# Reshaping a nanobody loop against a DUF6314 protein

A lone tryptophan sits among the tyrosines and phenylalanines of this site on a DUF6314 domain-containing protein from Rhodobacterales. Most of the surface is built from strands, with charged side chains both there and in adjoining loops. Our binder is a 121-residue nanobody. All structures and binding outcomes here come from computation, and none has been measured.

Target sequence: MSKDSAVRQLSDFEGVWQITRKIIHADGTVARFNGTGTFVCVQSGLVYDESGALQFEMQRTDVSGAAELGPKITGTRRYFWDTPDDGSGADHVPVRFADGRAFHLVPLGGGDAAHWCDPDQYDVSYDFTQWPVWEAVWHVRGPRKDYVMTSQYCR

Starting binder: QVQLQESGGGLVQPGGSLRLSCAASGFTISDHNMYWVRQAPEKGLEWVSTIADGTGSTYYKESVKGRFTVSRDNAKNTLYLQMNSLKPEDAAQYYCATDEDDFDFFVPGYRGQGTQVTVSS

Folding the sequences together gives this model.
């Protein structure tokens, strides 16, 4: 495969994705999410809607115990993935929160992006090299946050 | 801005009861998932209980199920944790938390100082 096979277009994301996510806090709390994410084409780009269930891993006090999953807690979230500006080239996708505030820029060739939300730093690495399996790894740090969130998408 | 103020901790004997409160401001608690988490000395933060937005479905860590009850009073914008049949392993600093940061959905971030629960004979 050439290196250009990892470069995406915004339209490549359209459709329904299965999501497996693991969230690891530095303090030891672990949660898993399983669900779907759906990108729908609109005039400004794509609307992303995610739904599924979160389960906390139950911590054990002995070394012989395996982690158990707690009850399923359902949830949803929404982002807007906007059509890139044509004047700067189409290699980054602006992403906004559901309320319209700017979030980060997704590099279509994969790699790193960031978002500062005082006092918290959100760093992400996108990996499109195994398309249509793709991954986002977030490192989030702040006075009350220190976690890594790994999200894998497939269809 | 989101603010959370925990209270109601204290010292009890094994088998005793406490009710924790979490007064919230800056948001409407019934519109968000609310969590109780705890941290014992030299241990990681541990999920205890969740009350979901909307219908108010409740979820518990297995070791506290049947002993703890999470609830909310929407008029007072206050979250509660009723803790019965307390055991020494329940001793911890207790925090309430919410996932209503736009990105942190499903990742509870605590915002208060917590309240200490001590269980000793």
């Amino acid at each position: 495969m050439s290196k250009d096979s990892a470069v995406r277009q915004l339209s490549d994301f359209e459709g329904v994705w299965q999501i497996t996510r693991k969230i690891i806090h530095a303090d030891g709390t672990v949660a898993r999410f399983n669900g779907t994410g759906t990108f729908v084409c609109v005039q400004s780009g794509l609307v992303y809607d995610e739904s599924g269930a979160l389960q906390f891993e139950m911590q054990r006090t002995d070394v012989s115990g395996a982690a158990e999953l707690g009850p399923k807690i359902t949830g949803t979230r929404r982002y807007f993935w906007d059509t890139p500006d044509d004047g700067s080239g189409a290699d980054h996708v602006p992403v906004r929160f559901a309320d319209g505030r700017a979030f980060h820029l997704v590099p279509l060739g994969g790699g790193d992006a960031a978002h500062w939300c005082d006092p918290d730093q959100y760093d992400v690495s996108y990996d499109f090299t195994q398309w249509p399996v793709w991954e986002a790894v977030w490192h989030v740090r702040g006075p009350r946050k220190d976690y890594v969130m790994t999200s894998q998408y497939c269809r | 801005q989101v603010q959370l103020q925990e209270s109601g901790g204290g010292l009890v004997q094994p088998g005793g009861s406490l009710r924790l409160s979490c007064a919230a401001s800056g948001f409407t608690i019934s519109d968000h998932n609310m969590y109780w988490v705890r941290q014992a000395p030299e241990k990681g933060l541990e999920w205890v209980s969740t009350i979901a937005d909307g219908t108010g479905s409740t979820y518990y860590k297995e070791s506290v199920k049947g002993r703890f009850t999470v609830s909310r009073d929407n008029a007072k914008n206050t979250l509660y944790l009723q803790m019965n049949s307390l055991k020494p392993e329940d001793a911890a600093q207790y925090y309430c938390a919410t996932d209503e940061d736009d990105f942190d959905f499903f990742v509870p971030g605590y915002r208060g100082q917590g309240t200490q629960v001590t269980v000793s004979s």

Numbering runs sequentially along each chain rather than following an antibody scheme. At the start, binder Y35, W47, T50 and Y59 cover a patch around target F56 and I73, while the binder's CDR3 loop reaches target W138 and its aromatic neighbors. Every change is in the binder, and each mutant is built on and compared with the template, the best design so far.

## CDR3 on the aromatic surface

Here's the takeaway for P108→L: predicted binding deteriorates. This CDR3 proline rests against target F56. Leucine is also nonpolar but leaves the backbone freer, which may not suit the starting loop. The mutant has no reliable pose in which to check that idea.

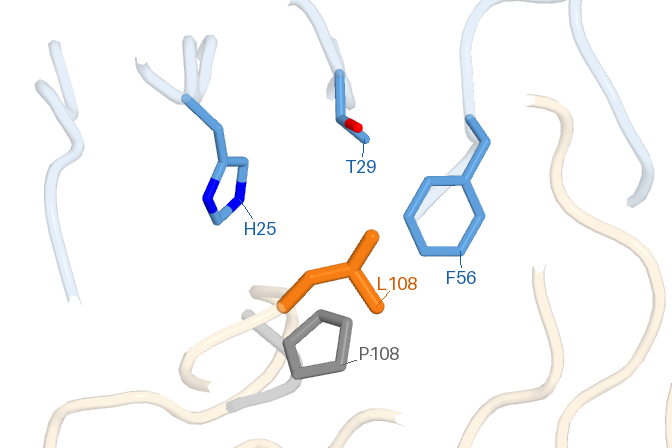
P108→L near target H25, T29 and F56, with the old side chain gray, the new one orange and target residues blue. In every panel, a dashed line is a polar contact in that particular model; the text counts only contacts that most of the models share.

Our calculations indicate that Y59→R, D104→P, F106→L and P108→M together strongly disfavor complex formation. They remove a CDR2 ring lying on target P71, K72 and I73, an acid paired with target K145, a ring against target F33 and L54, and the proline on target F56. The mutant cannot be placed confidently, and no single change can take the blame.

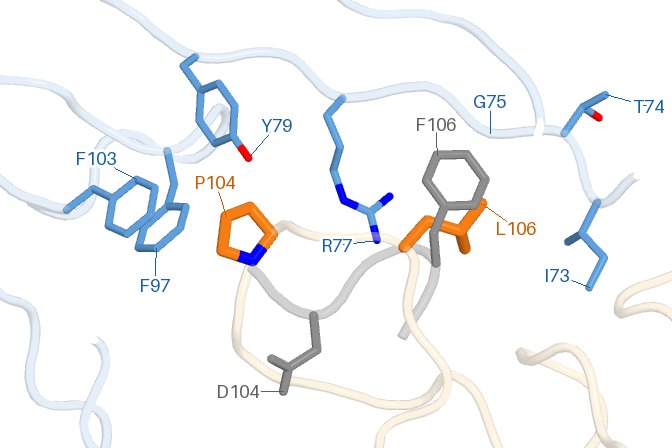
F106→L and D104→P near target T74, G75, R77, Y79 and F97.

Carrying F103→A, the binder is predicted to bind better than the template. The phenylalanine touches target F103, Y122, W138 and M149. With alanine the pose shifts, and this residue's backbone hydrogen bond moves from target R77 to Y79. Binder D101 gains hydrogen bonds to target Y122 and Y147, although binder D102 loses its salt bridge to target R101. Shedding the ring may let the loop settle differently. This mutant becomes the template.

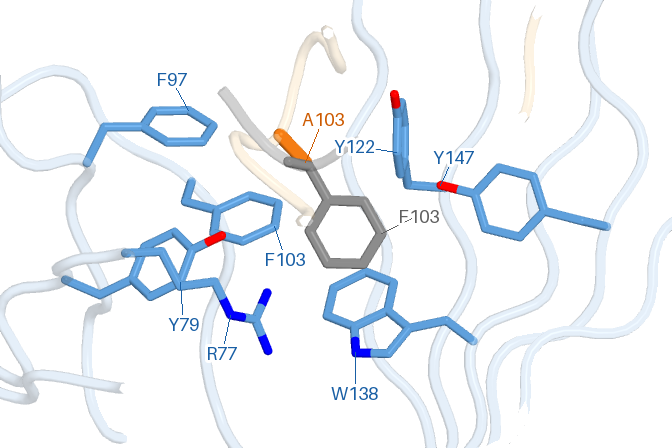
F103→A among target R77, Y79, F103, Y122 and W138.

The modeling suggests that D104→P greatly loosens binding. In the template, this aspartate only grazes target R77, Y79 and F97, so lost contacts explain little. Proline's restricted backbone may be the trouble, though no dependable pose emerges.

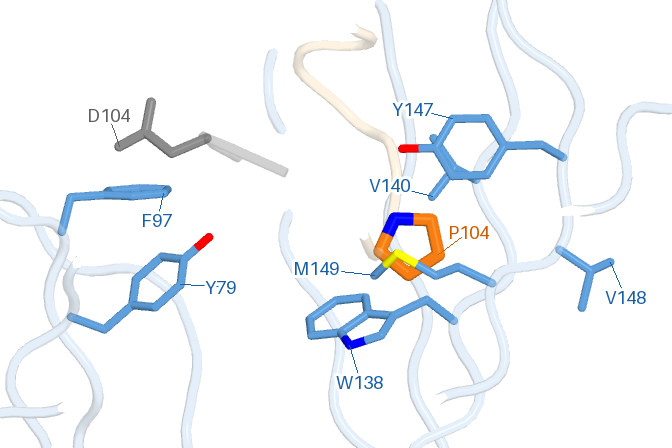
D104→P, laid onto the template's pose, near target Y79, W138 and M149.

The A103→T mutant looks, by prediction, like a far worse binder than the template. Alanine fits against target F97, F103 and Y122. Threonine adds a hydroxyl and a branch next to the backbone, possibly crowding those rings, but its placement is uncertain.

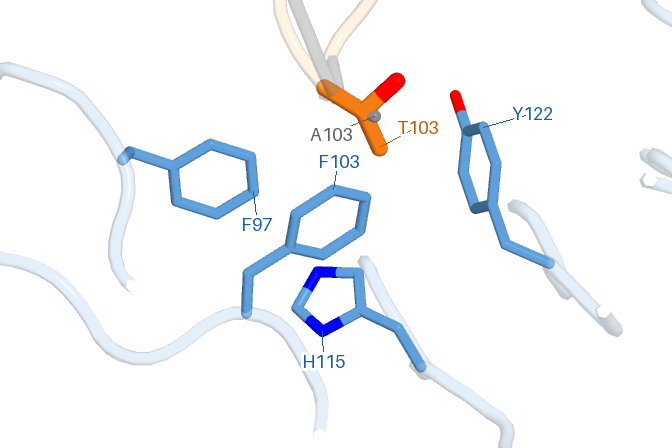
A103→T beside target F97, F103 and Y122.

## Around target Y122 and K145

The takeaway for D102→W is that computed binding deteriorates sharply. The aspartate now forms a salt bridge with target K145 and touches target C117 and Y122. Tryptophan removes the charge and adds bulk. Without a trustworthy pose, either could be responsible.

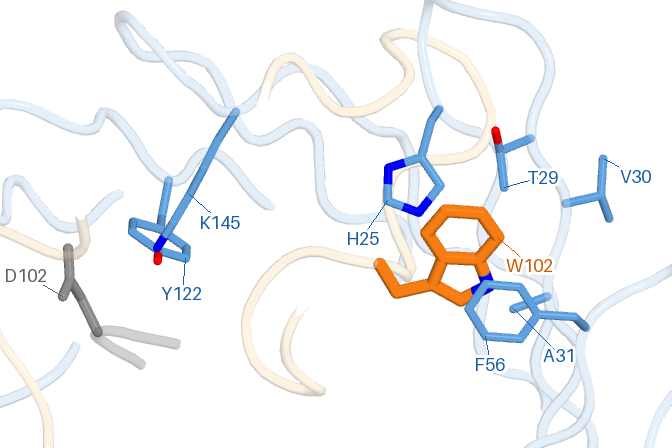
D102→W, laid onto the template's pose, with target H25, F56, Y122 and K145.

Our calculations indicate that E100→D strongly favors complex formation. The glutamate has no stable partner, whereas aspartate, one methylene shorter, hydrogen-bonds to target Y122 and Y147 and forms a salt bridge with target K145. It takes over the target Y122 and K145 contacts from binder D101. Elsewhere, binder D99 pairs with target R77, and framework L45 gains a backbone hydrogen bond with target D27. Since the charge is unchanged, the benefit probably comes from where the shorter side chain holds it. D100 is carried forward.

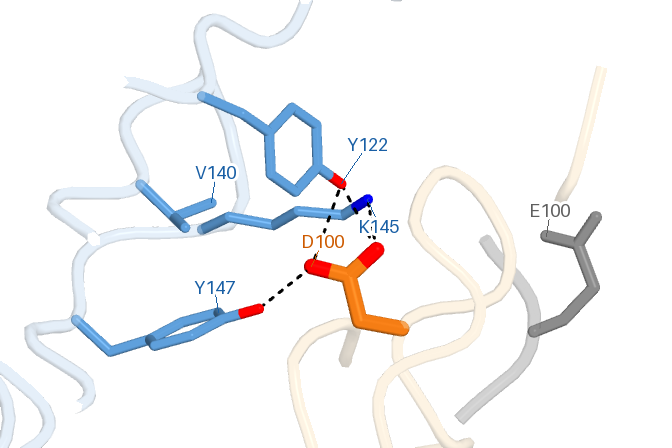
E100→D, with the old binder laid onto the new pose, near target Y122, K145 and Y147.

With A103→V, the binder is expected to bind far worse than the template. Valine still touches target F103 and Y122, but the backbone hydrogen bond to target Y79 disappears, and binder D100 loses its hold on target Y122. Valine and threonine both branch at the beta carbon, suggesting that this shape fits poorly regardless of polarity.

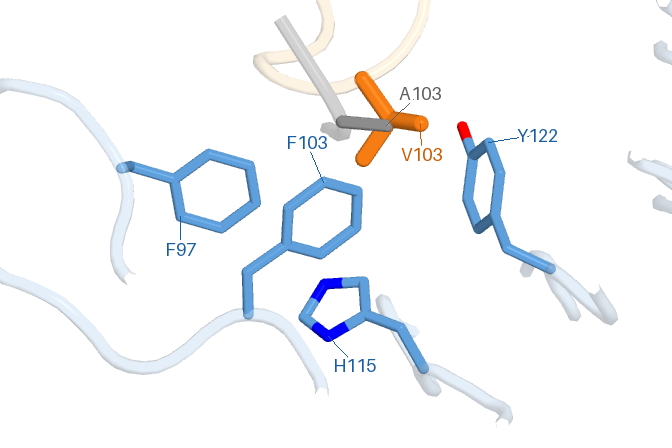
A103→V beside target F97, F103 and Y122.

## CDR3 along the target's strands

The modeled complex suggests that P108→L, made on the present template, tightens binding. Leucine keeps the contact with target F56, while the proline's backbone hydrogen bond to target H25 is lost. These contacts do not explain the gain, though a flexible nonpolar side chain may fit the ring better. The same change hurts the starting design, so its effect appears to depend on the surrounding loop. L108 joins the template.

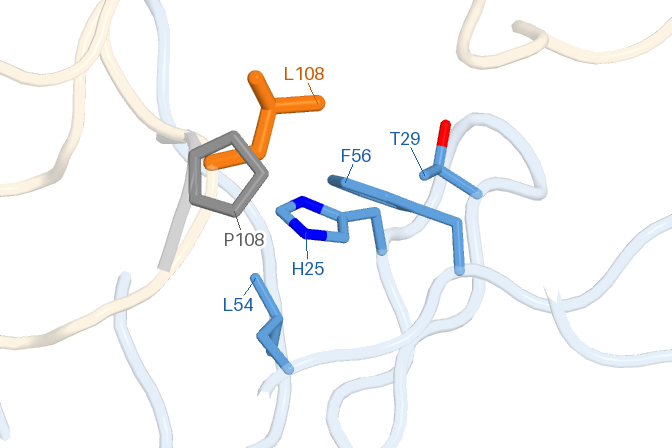
P108→L near target H25, T29, L54 and F56.

On this template, the D104→P mutant looks like a much worse binder in the calculations. The aspartate's backbone now hydrogen-bonds to target R77 and Y79. Proline has no amide hydrogen and allows fewer backbone angles, so it could disrupt this arrangement, but the mutant's pose is unresolved.

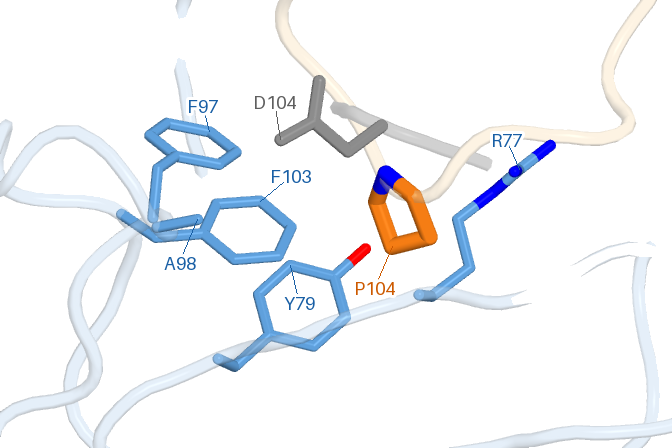
D104→P, laid onto the template's pose, near target R77, Y79 and F97.

For D102→K, the takeaway is that predicted binding deteriorates. Aspartate pairs with target K145 but sits near the like charge of target D120. Lysine pairs with target D120 instead, keeping the contacts with target C117 and Y122. The new salt bridge apparently does not repay the loss of the old one in this loop.

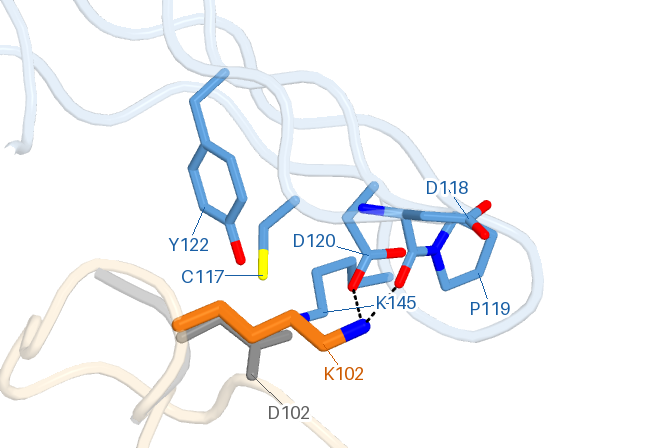
D102→K among target C117, D120, Y122 and K145.

Our calculations indicate that V107→A disfavors complex formation. Alanine still reaches target I23 and Y147, but target R77 loses its salt bridge with binder D99 and its hydrogen bonds to the backbone of binder D104 and F105. Valine's bulk may help hold this version of the loop in place.

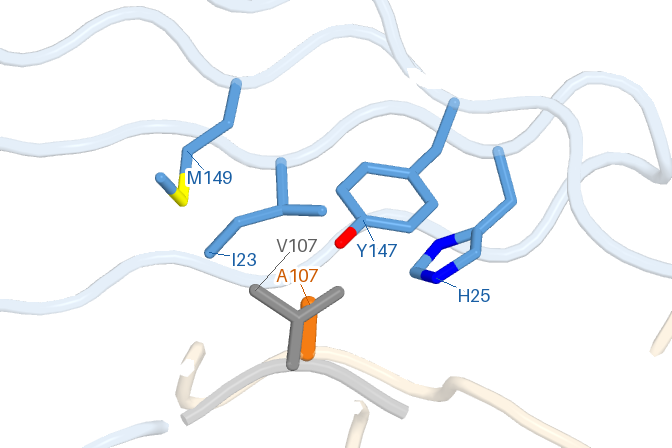
V107→A near target I23, H25, Y147 and M149.

Carrying F106→G, the binder is predicted to bind far worse than the template. The ring lies across target F33, L54, I73, T74, G75 and R77, while glycine merely brushes target Y147 and M149. Binder D102 also loses its salt bridge to target K145. Leaving the ring's patch uncovered is a likely cost.

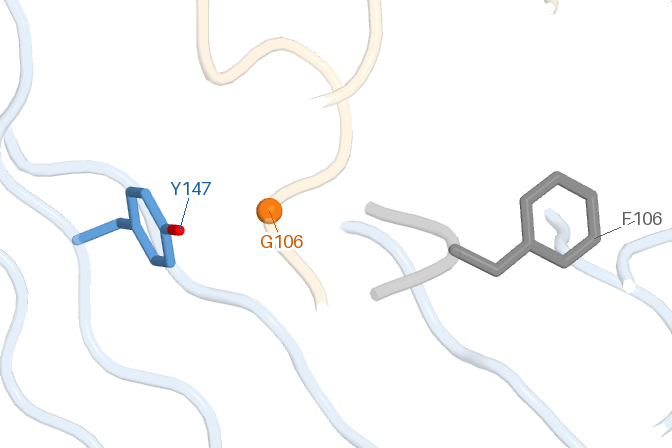
F106→G, with the old binder laid onto the new pose, near target Y147.

The modeled complex suggests that combining D102→K, D104→P, F106→G and V107→A tightens binding. Each is unfavorable alone, yet together they rearrange the loop's contacts. Binder K102 gives up the salt bridge to target K145 and bonds through its backbone to target Y79, despite the nearby positive charge of target R101. Binder P104 loses the aspartate's backbone bonds but lies against target Y79, W138 and M149, suitable company for a nonpolar ring.

Binder G106 makes little contact, and A107 retains target Y147. Meanwhile, binder F105 covers target F33 and L54, which may explain why its neighbor's ring can go. The gain belongs to the set, and all four changes enter the template.

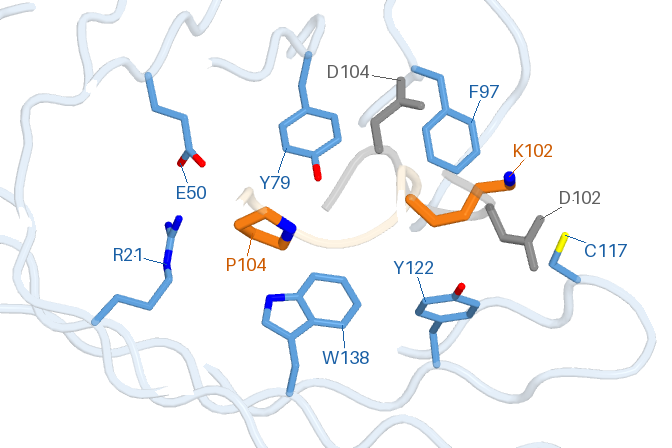
D102→K and D104→P among target Y79, F97, C117, Y122 and W138.

## The edge near target H25

The L108→A mutant looks like a worse binder than the template in the model. Alanine keeps the contact and backbone hydrogen bond with target H25 but no longer reaches target T29 or F56. Leucine's length appears useful for spanning this patch.

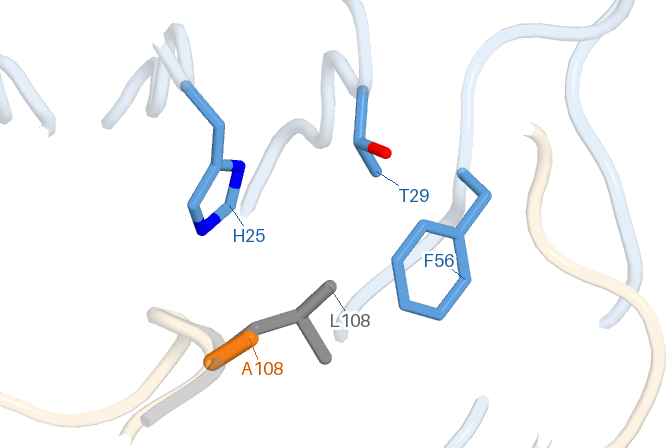
L108→A near target H25, T29 and F56.

Here's the takeaway for A107→M: computed binding deteriorates. Methionine extends beyond target Y147 to touch target I23 and H25. However, backbone hydrogen bonds are lost between binder L108 and target H25, and between binder V2 and target R144. The longer side chain may gain its contacts by displacing other parts of the binder.

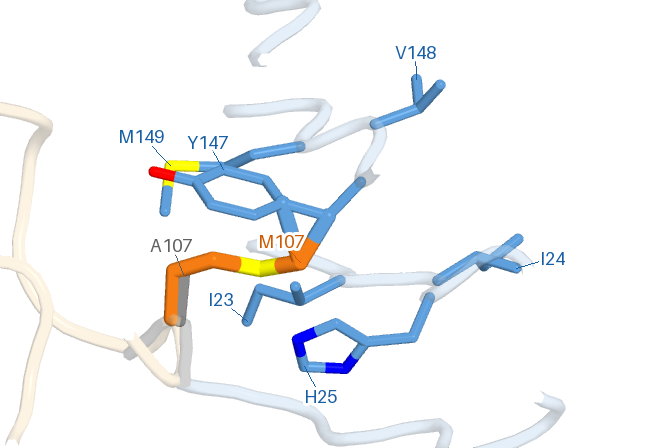
A107→M near target I23, H25 and Y147.

## The surface around target W138 and Y122

Our calculations indicate that A103→M is roughly neutral toward complex formation. Methionine, which is unbranched, preserves the backbone bonds to target R77 and Y79 and adds contacts with target W138, V140, Y147 and M149. Binder P104 loses its contact with target W138, so gains and losses may cancel. The template keeps alanine.

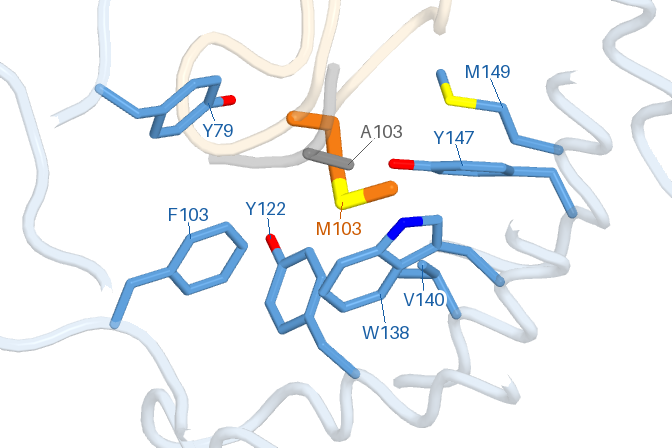
A103→M among target Y122, W138, V140, Y147 and M149.

Carrying Y59→L, D100→Y, A103→L and Y110→D, the binder is expected to bind far worse than the template. Binder L103 makes much the same contacts as methionine, and L59 loses target K72. Binder Y100 keeps none of the aspartate's bonds to target Y122, K145 and Y147. At CDR3 position 110, a hydrogen bond to target D120 gives way to two neighboring negative charges. The polar losses are plausible causes, but this mutant cannot separate them.

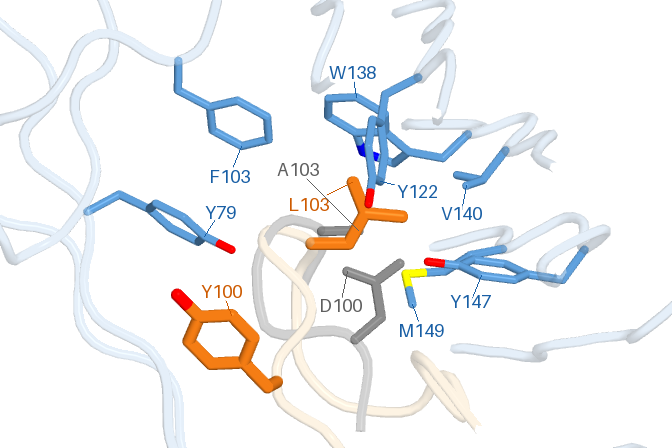
A103→L and D100→Y near target Y79, Y122, W138 and Y147.

## The whole interface

The best design carries E100→D, D102→K, F103→A, D104→P, F106→G, V107→A and P108→L. It is predicted to bind far better than the starting binder, with a confidently modeled interface.

Final binder: QVQLQESGGGLVQPGGSLRLSCAASGFTISDHNMYWVRQAPEKGLEWVSTIADGTGSTYYKESVKGRFTVSRDNAKNTLYLQMNSLKPEDAAQYYCATDDDKAPFGALGYRGQGTQVTVSS

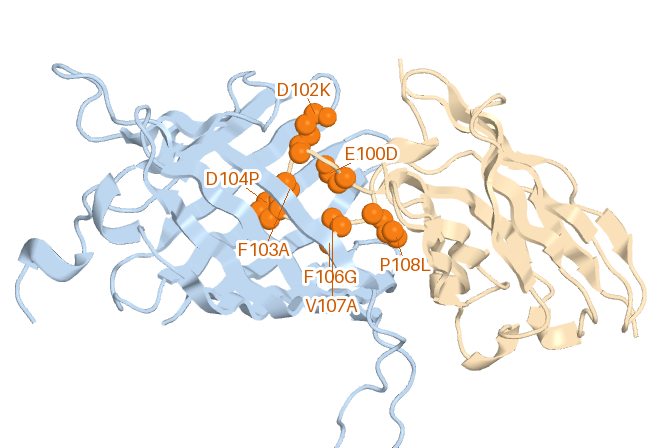
The final complex, with the target pale blue, the binder pale orange and side chains that differ from the start shown as orange spheres.

The predictions favor a short acid at binder position 100 to engage target Y122, K145 and Y147. They favor alanine at 103, with its backbone bonded to target R77 and Y79, and tolerate methionine there in the final loop. That loop also does best with a small alanine at 107 and a leucine at 108 long enough to reach target F56. Favored designs keep a phenylalanine over target F33 and L54, supplied by binder position 106 or 105.

Around this core, binder Y35, W47, T50 and Y59 cover the target's F56 and I73 patch, binder L45 and R111 hold target D27, and binder Y110 bonds to target D120, though none is tested alone.

The predictions argue against beta-branched residues at binder position 103, tryptophan at 102 and methionine at 107. They favor binder K102, P104, G106 and A107 as a group, and disfavor introducing any one of them by itself.